# Mutating a minibinder against a DUF721 domain-containing protein

A cysteine sits in a loop at this binding site, beside strands and loops rich in leucine and a stretch bearing negatively charged aspartates. The target is a DUF721 domain-containing protein from Chloroflexota, and the sequence may represent just one of its domains.

Target: MAQLQITYLLRLGTQERWRRLCQEVAGSRREQFEASCQQAGITQVQIGLVQTLCGELMLVTLNMHEPQQTLRVLVSSERPFDRWLRAQLQAMLGWNMQDVLSDPQPDLIFDWRQ

Starting minibinder, 73 residues: SKSWRDVPDPRLRRAYRFPPQLVPRYQRMAARGARTGAERRGVRRMAELAREIARTGSVDLMVEFYAIVHELQ

The two are predicted to dock like this:
């Protein structure tokens, strides 16, 4: 089990577009989203927003079993939903997978469960 | 150790989510996108700030860096 944490600085004025996108993914596009997660081997997605002195951050956490496979699928999938989602991410964040892959990941130094 | 929820100053609480790891990413994005002389000057200032941020860890410099990011986006 592996985890990928991605942080974005939101463009000013885009929080409501993100909230609507997440609502659409949880509602009318839910089955497409779940199928894409299943194909990529993603087991959990969490997205949070936090205000900072530098602006508003979006914190994305992805859990998965095989991180290299997941990244390969996220970059290359030609499913219509995946192409649509990549276009949304690129338009709103300037998302580029090469830049994301170059980000350092936090070292996990403690992990407690019941 | 203290959790970030225990920080008494709201400005410092928000700074715990400060993204120093994003500095190289946003430098690359800005350099690719800069087209005007003013934008290229902004990218040069970002490079100066990135070096000082790496040396000092200054929150004020990070705020300035990301203000330029917002301007160029």

The binder's helices 1 and 3 both meet that cysteine, Cys54, while helix 1 also offers arginines to the target's Asp99 and Asp103. Each trial mutates the baseline, meaning the best design so far. Every structure here, and every gain, loss or tie, is a computational estimate rather than a measurement.

## 1. Y26Q

As far as binding the target goes, Y26Q is predicted to be highly detrimental. Tyr26, in the binder's helix 1, rests against the target's Leu9 and hydrogen-bonds to its backbone. Glutamine can also form hydrogen bonds, but it is shorter and has no ring, which may be why the variant cannot be placed reliably.

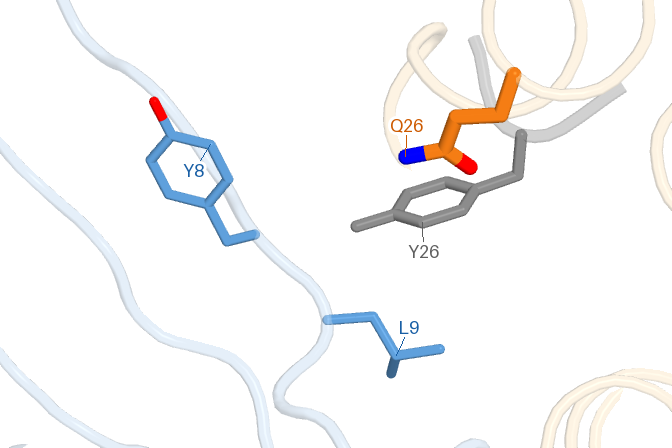
Y26Q overlaid on the baseline pose near the target's Tyr8 and Leu9, with the old side chain gray, the new one orange and target residues blue. Throughout, dashed lines are the polar contacts of just the one model drawn; a bond that most other predictions lack is treated as absent in the text.

## 2. L22R

Introduced into this binder, L22R is a major setback for predicted binding. Leu22, in helix 1, lies against Thr7 on a target strand. With arginine, no dependable pose emerges, perhaps because a long, charged side chain fits badly into a close nonpolar contact.

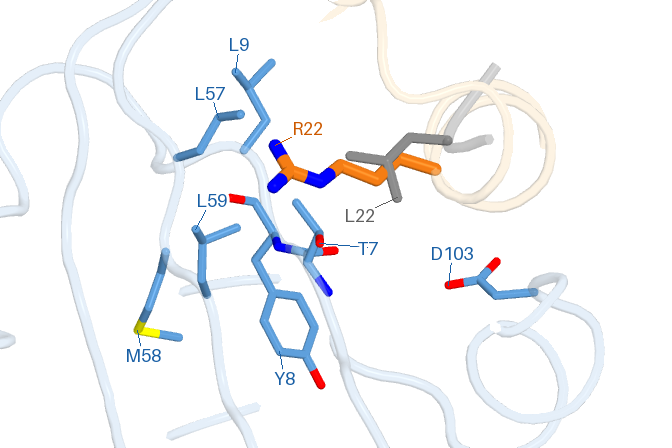
L22R overlaid on the baseline pose, with the target's Thr7, Leu9, Leu57 and Leu59.

## 3. Y26D

If Y26D goes ahead, the baseline is expected to remain the better binder. Aspartate leaves the binding pose uncertain. It is probably too short to reproduce tyrosine's hydrogen bond to the target's Leu9 backbone, and it brings a charge next to a greasy side chain.

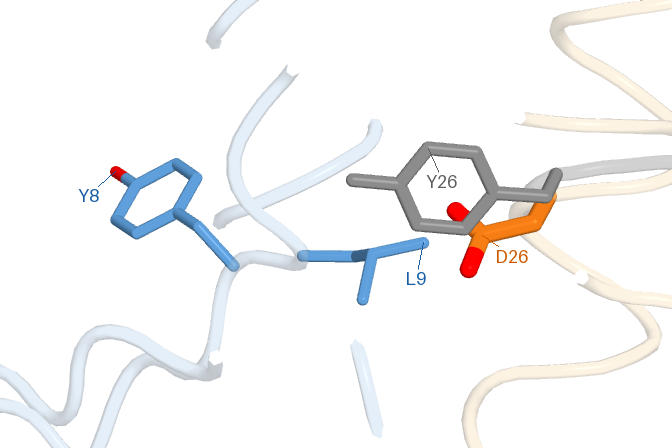
Y26D beside the target's Tyr8 and Leu9.

## 4. R25M

What R25M does, basically, is reduce predicted binding. Arg25, in helix 1, forms a salt bridge with the target's Asp103, hydrogen-bonds to the Thr7 backbone and leans on Asp99. Methionine is long and flexible but has neither a charge nor a side-chain hydrogen-bond donor, a likely reason its complex is poorly defined.

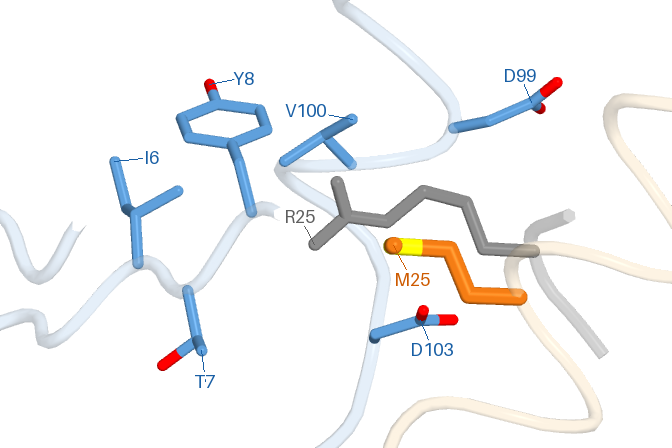
R25M with the target's Thr7, Asp99, Val100 and Asp103.

## 5. H70Y

H70Y, within the binder's helix 3, strongly disfavors binding in the prediction. His70 touches the target's Leu9 and Leu12 and hydrogen-bonds to the Cys54 backbone. The tyrosine variant has no trustworthy pose. Its longer side chain may crowd the leucines and put its polar group in the wrong place.

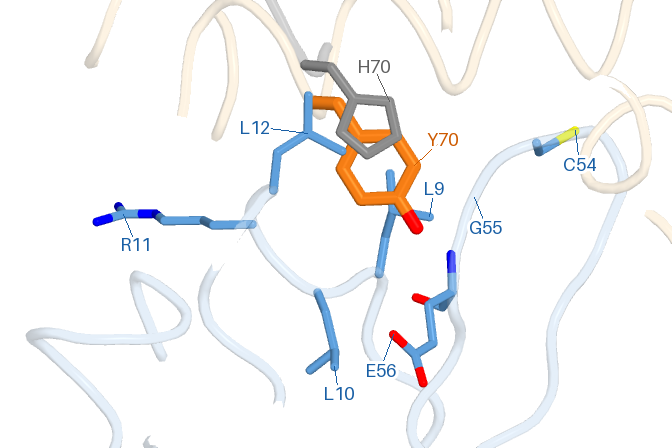
H70Y overlaid on the baseline pose, near the target's Leu9, Leu12 and Cys54.

## 6. Y26H

For modelled binding, Y26H is very detrimental, and the binder's placement becomes unclear. Histidine keeps a ring and can donate a hydrogen bond, yet it is smaller and more polar than tyrosine. Contact with the target's Leu9 and its backbone seems to call for tyrosine's reach as well.

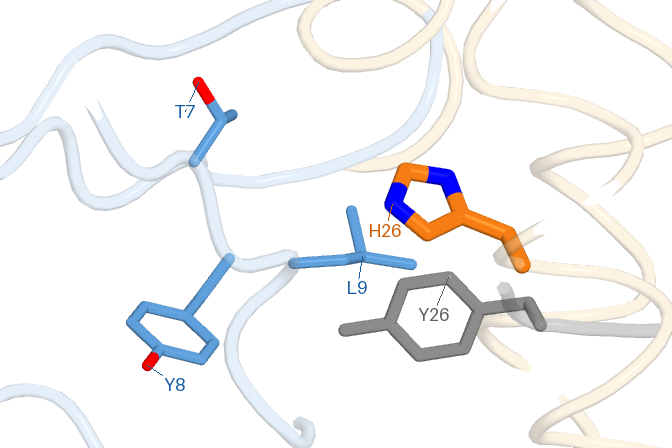
Y26H overlaid on the baseline pose, beside the target's Thr7, Tyr8 and Leu9.

## 7. R25K

Introduced into this binder, R25K is an improvement for predicted binding. Lysine preserves arginine's salt bridge to the target's Asp103 and its hydrogen bond to the Thr7 backbone. It gives up Asp99 but nestles against Val100 and Asp103 and hydrogen-bonds to the Val100 backbone. The binder's Met29 also gains contact with the target's Asp99 and Val100.

Read alongside R25M, this suggests that the position needs a positive charge and that lysine's compact tip fits better. R25K joins the baseline.

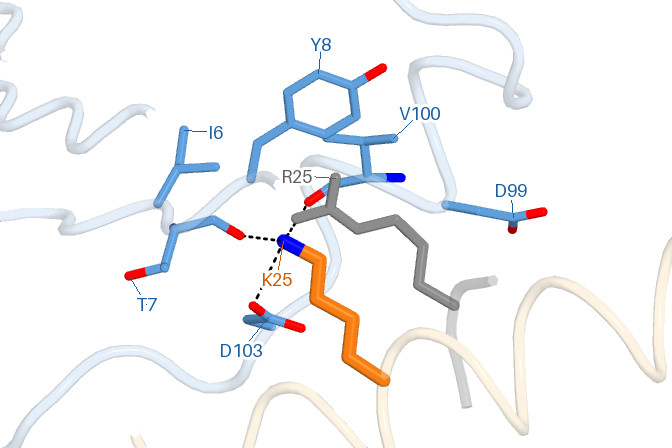
R25K with the target's Thr7, Asp99, Val100 and Asp103.

## 8. V63W

If V63W goes ahead, the baseline should still be the better binder, by prediction. Val63, in helix 3, only grazes the target's Leu53 and Cys54, whereas tryptophan sits firmly against Leu53. The contacts do not explain the loss, though the bulky ring may be hard to accommodate.

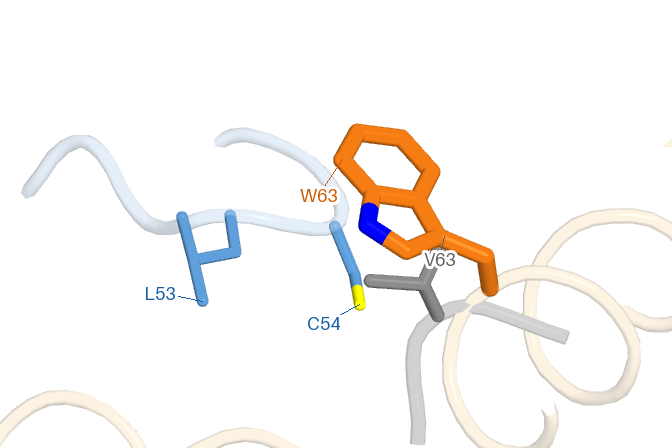
V63W beside the target's Leu53 and Cys54.

## 9. Q73N

What Q73N does is leave predicted binding about as it was. Gln73, the binder's last residue, hydrogen-bonds to the target's Leu9 backbone and touches Arg11 and Trp95. Asparagine keeps the latter contacts, but hydrogen-bonds to the Leu93 backbone instead and, through its own backbone, to Arg11. The exchange appears roughly even, and the baseline keeps glutamine.

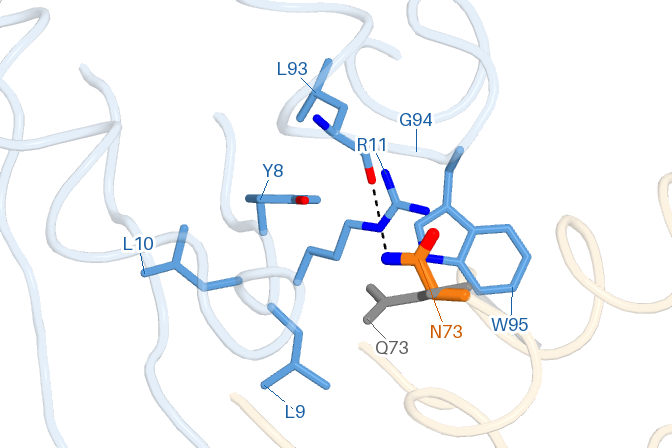
Q73N among the target's Leu9, Arg11, Leu93 and Trp95.

## 10. Y26E

Y26E, within the binding region, is computed to disfavor binding heavily. In this baseline, Tyr26 touches the target's Trp95 as well as Leu9, and still bonds to the Leu9 backbone. Glutamate gives no settled pose. Like the other replacements here, it is smaller and more polar than tyrosine, and probably a poor partner for these hydrophobic neighbors.

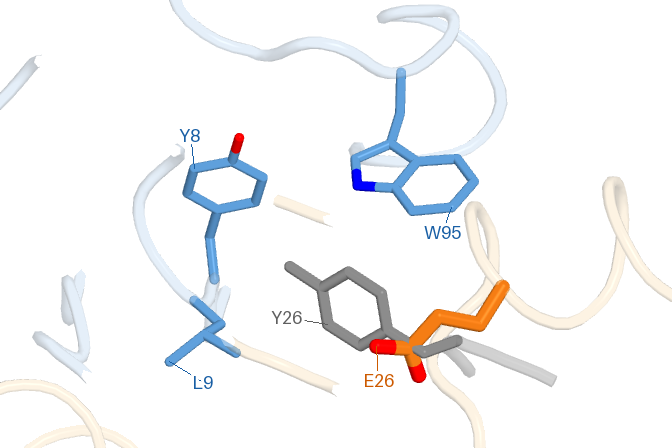
Y26E overlaid on the baseline pose, near the target's Tyr8, Leu9 and Trp95.

## 11. M62W

As far as binding goes, M62W is expected to be detrimental. At this helix 3 position, methionine and tryptophan alike just brush the target's Cys54. Elsewhere, the binder's Val7 and Tyr16 gain contact with the target's Leu53 and Thr52, respectively, so the contacts leave the decline unexplained.

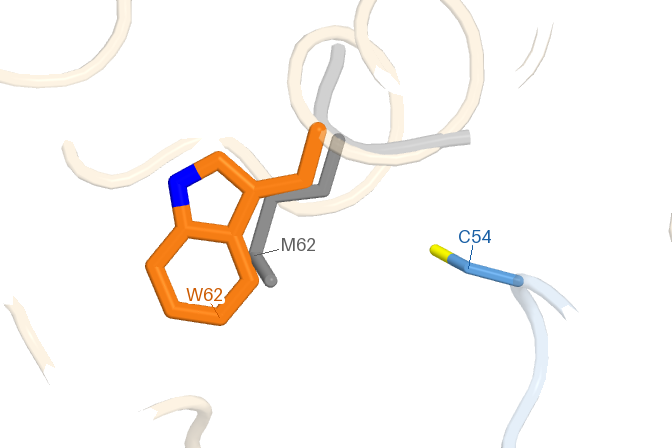
M62W near the target's Cys54.

## 12. F18L

Introduced into helix 1, F18L improves predicted binding. Phe18 touches the target's Leu9, Thr52, Cys54 and Leu57. Leucine lets go of Leu9 but keeps the rest, and the binder's Pro19 regains its starting contact with the target's Leu57. A smaller hydrophobic side chain may let the helix settle more comfortably. The baseline now carries F18L+R25K.

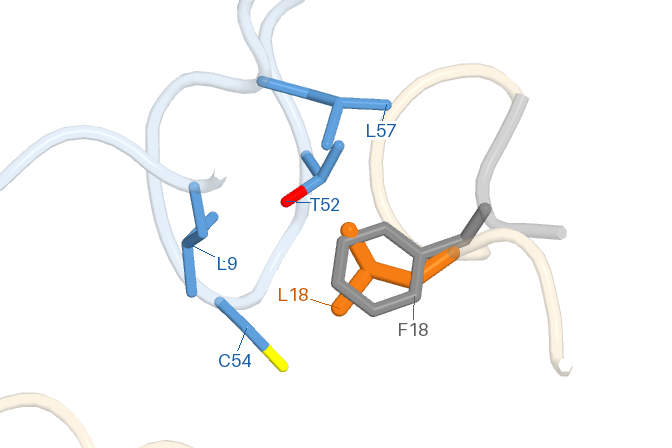
F18L with the target's Leu9, Thr52, Cys54 and Leu57.

## 13. P20A

If P20A goes ahead, the baseline is predicted to be the better binder by far. Pro20, in helix 1, has no consistent contact with the target, yet alanine leaves the complex without a reliable pose. Contacts cannot account for this. Proline restricts backbone rotation, so it may hold the helix in a useful shape.

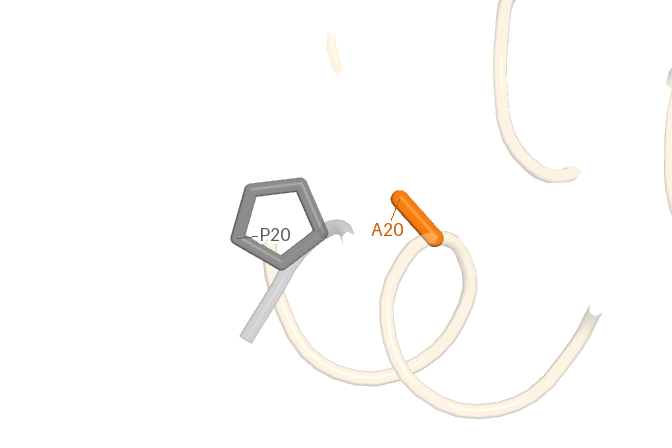
P20A overlaid on the baseline pose, with no target residue close enough to draw.

## 14. P19L

What P19L does, basically, is boost modelled binding. Pro19, in helix 1, touches the target's Leu57, while leucine lies against Thr52 and Cys54. The binder's Leu18 leaves those residues and picks up the target's Thr7. The binder's Ala15 meets the target's Val50, and its Tyr16 hydrogen-bonds to the target's Leu53 backbone, although Tyr26 loses its packing against the target's Leu9.

The benefit plausibly comes from this wider rearrangement, with leucine offering more nonpolar reach and a freer backbone. P19L is carried forward.

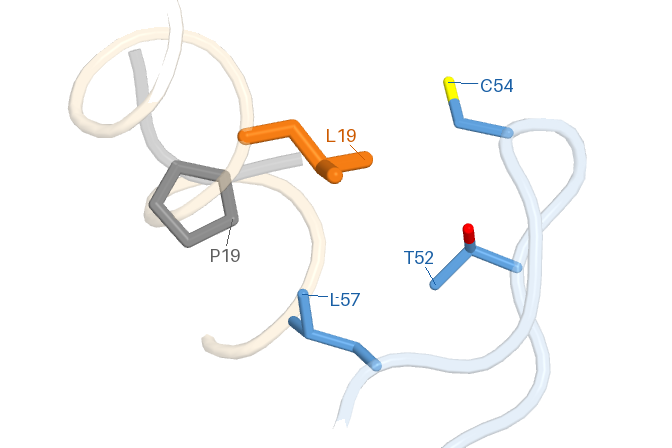
P19L beside the target's Thr52, Cys54 and Leu57.

## 15. M29F

M29F, within helix 1, has an essentially neutral influence on predicted binding. Methionine touches the target's Trp95, Asp99 and Val100, and phenylalanine trades Val100 for Asn96. The binder's Lys25 likewise leaves Val100 to hydrogen-bond with Asn96. The target's Leu57 passes from the binder's Leu18 to its Leu19, and Tyr26 recovers its packing against the target's Leu9. Gains and losses seem to cancel, and Met29 stays.

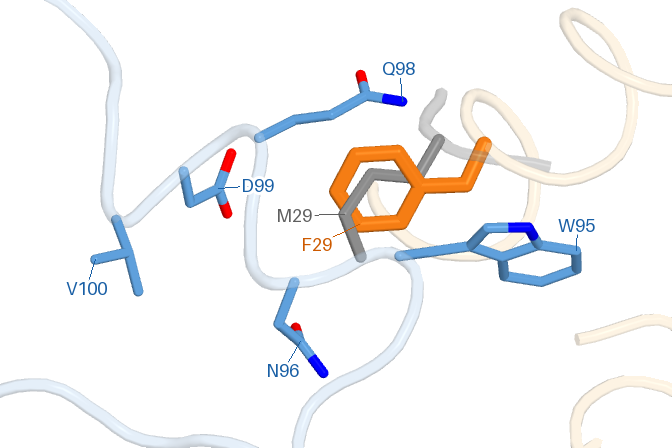
M29F with the target's Trp95, Asn96, Asp99 and Val100.

## 16. V63Y

For binding the target, V63Y is predicted to be severely detrimental. Val63 now rests against the target's Leu53, and tyrosine shifts to Cys54. The binder's His70 gains the target's Leu9, while its Leu18 loses the target's Thr7. These changes hardly explain so large a drop, but together with V63W they suggest that big aromatic rings fit poorly here.

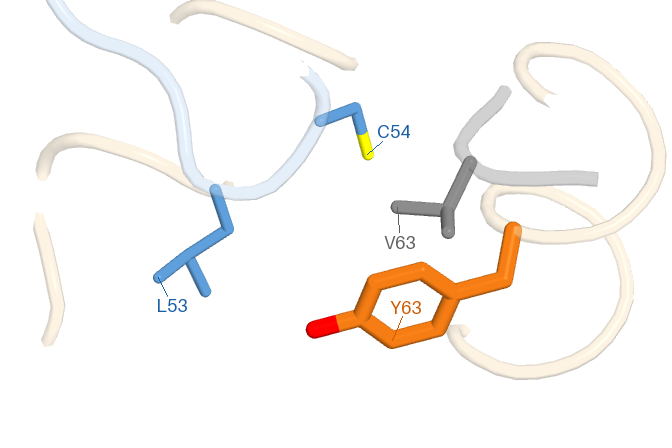
V63Y beside the target's Leu53 and Cys54.

## 17. A30E

Introduced into this binder, A30E is a large setback for computed binding. Ala30, in helix 1, makes only glancing contact with the target's Trp95, and the glutamate variant cannot be positioned with confidence. There may be little room for a larger, charged group beside that ring.

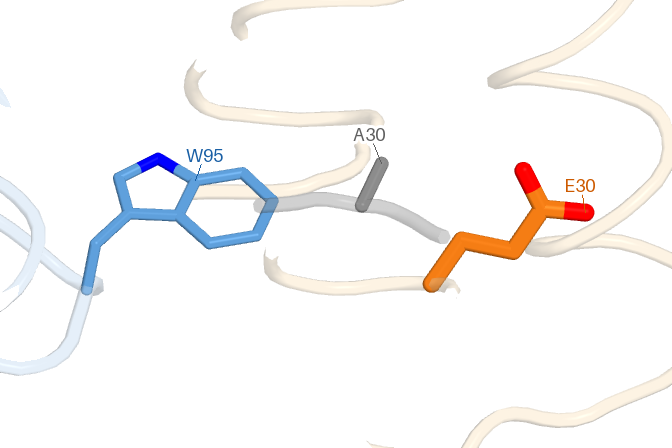
A30E overlaid on the baseline pose, near the target's Trp95.

## What the target wants from a binder

The best design carries F18L+P19L+R25K. It is predicted to bind far better than the starting design, with a confidently modelled interface.

Final sequence: SKSWRDVPDPRLRRAYRLLPQLVPKYQRMAARGARTGAERRGVRRMAELAREIARTGSVDLMVEFYAIVHELQ

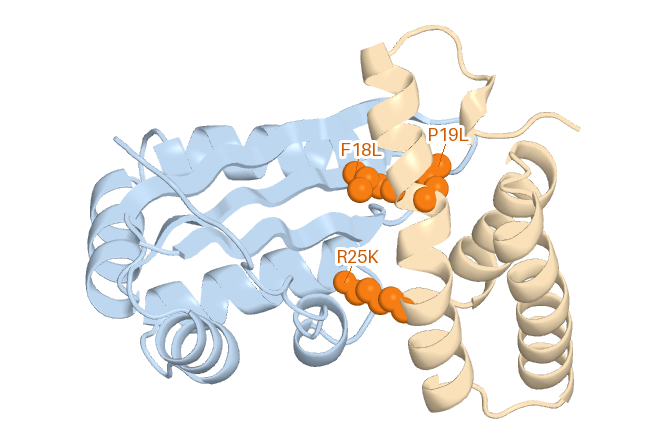
The final complex, with the target pale blue, the binder pale orange and the side chains that differ from the start shown as orange spheres.

Along the binder's helix 1, the predictions favor leucines at 18, 19 and 22, covering the target's Thr7, Thr52, Cys54 and Leu57. They favor tyrosine at 26, which bonds to the target's Leu9 backbone and touches Trp95. Position 25 does best with lysine, paired with the target's Asp103, while 29 accepts methionine or phenylalanine.

In helix 3, the predictions favor a compact valine at 63 against the target's Leu53, and histidine at 70 for the Cys54 backbone. Glutamine and asparagine serve about equally at 73. In the final model, the binder's Tyr16, Arg32 and Tyr66 also engage the target's Leu53, Asp99 and Leu9, respectively, but were never mutated.

The predictions argue against arginine at binder position 22, glutamate at 30, smaller polar residues at 26 and losing the charge at 25. They also disfavor larger aromatic side chains at 62, 63 and 70, and alanine in place of Pro20, even though that proline has no steady hold on the target.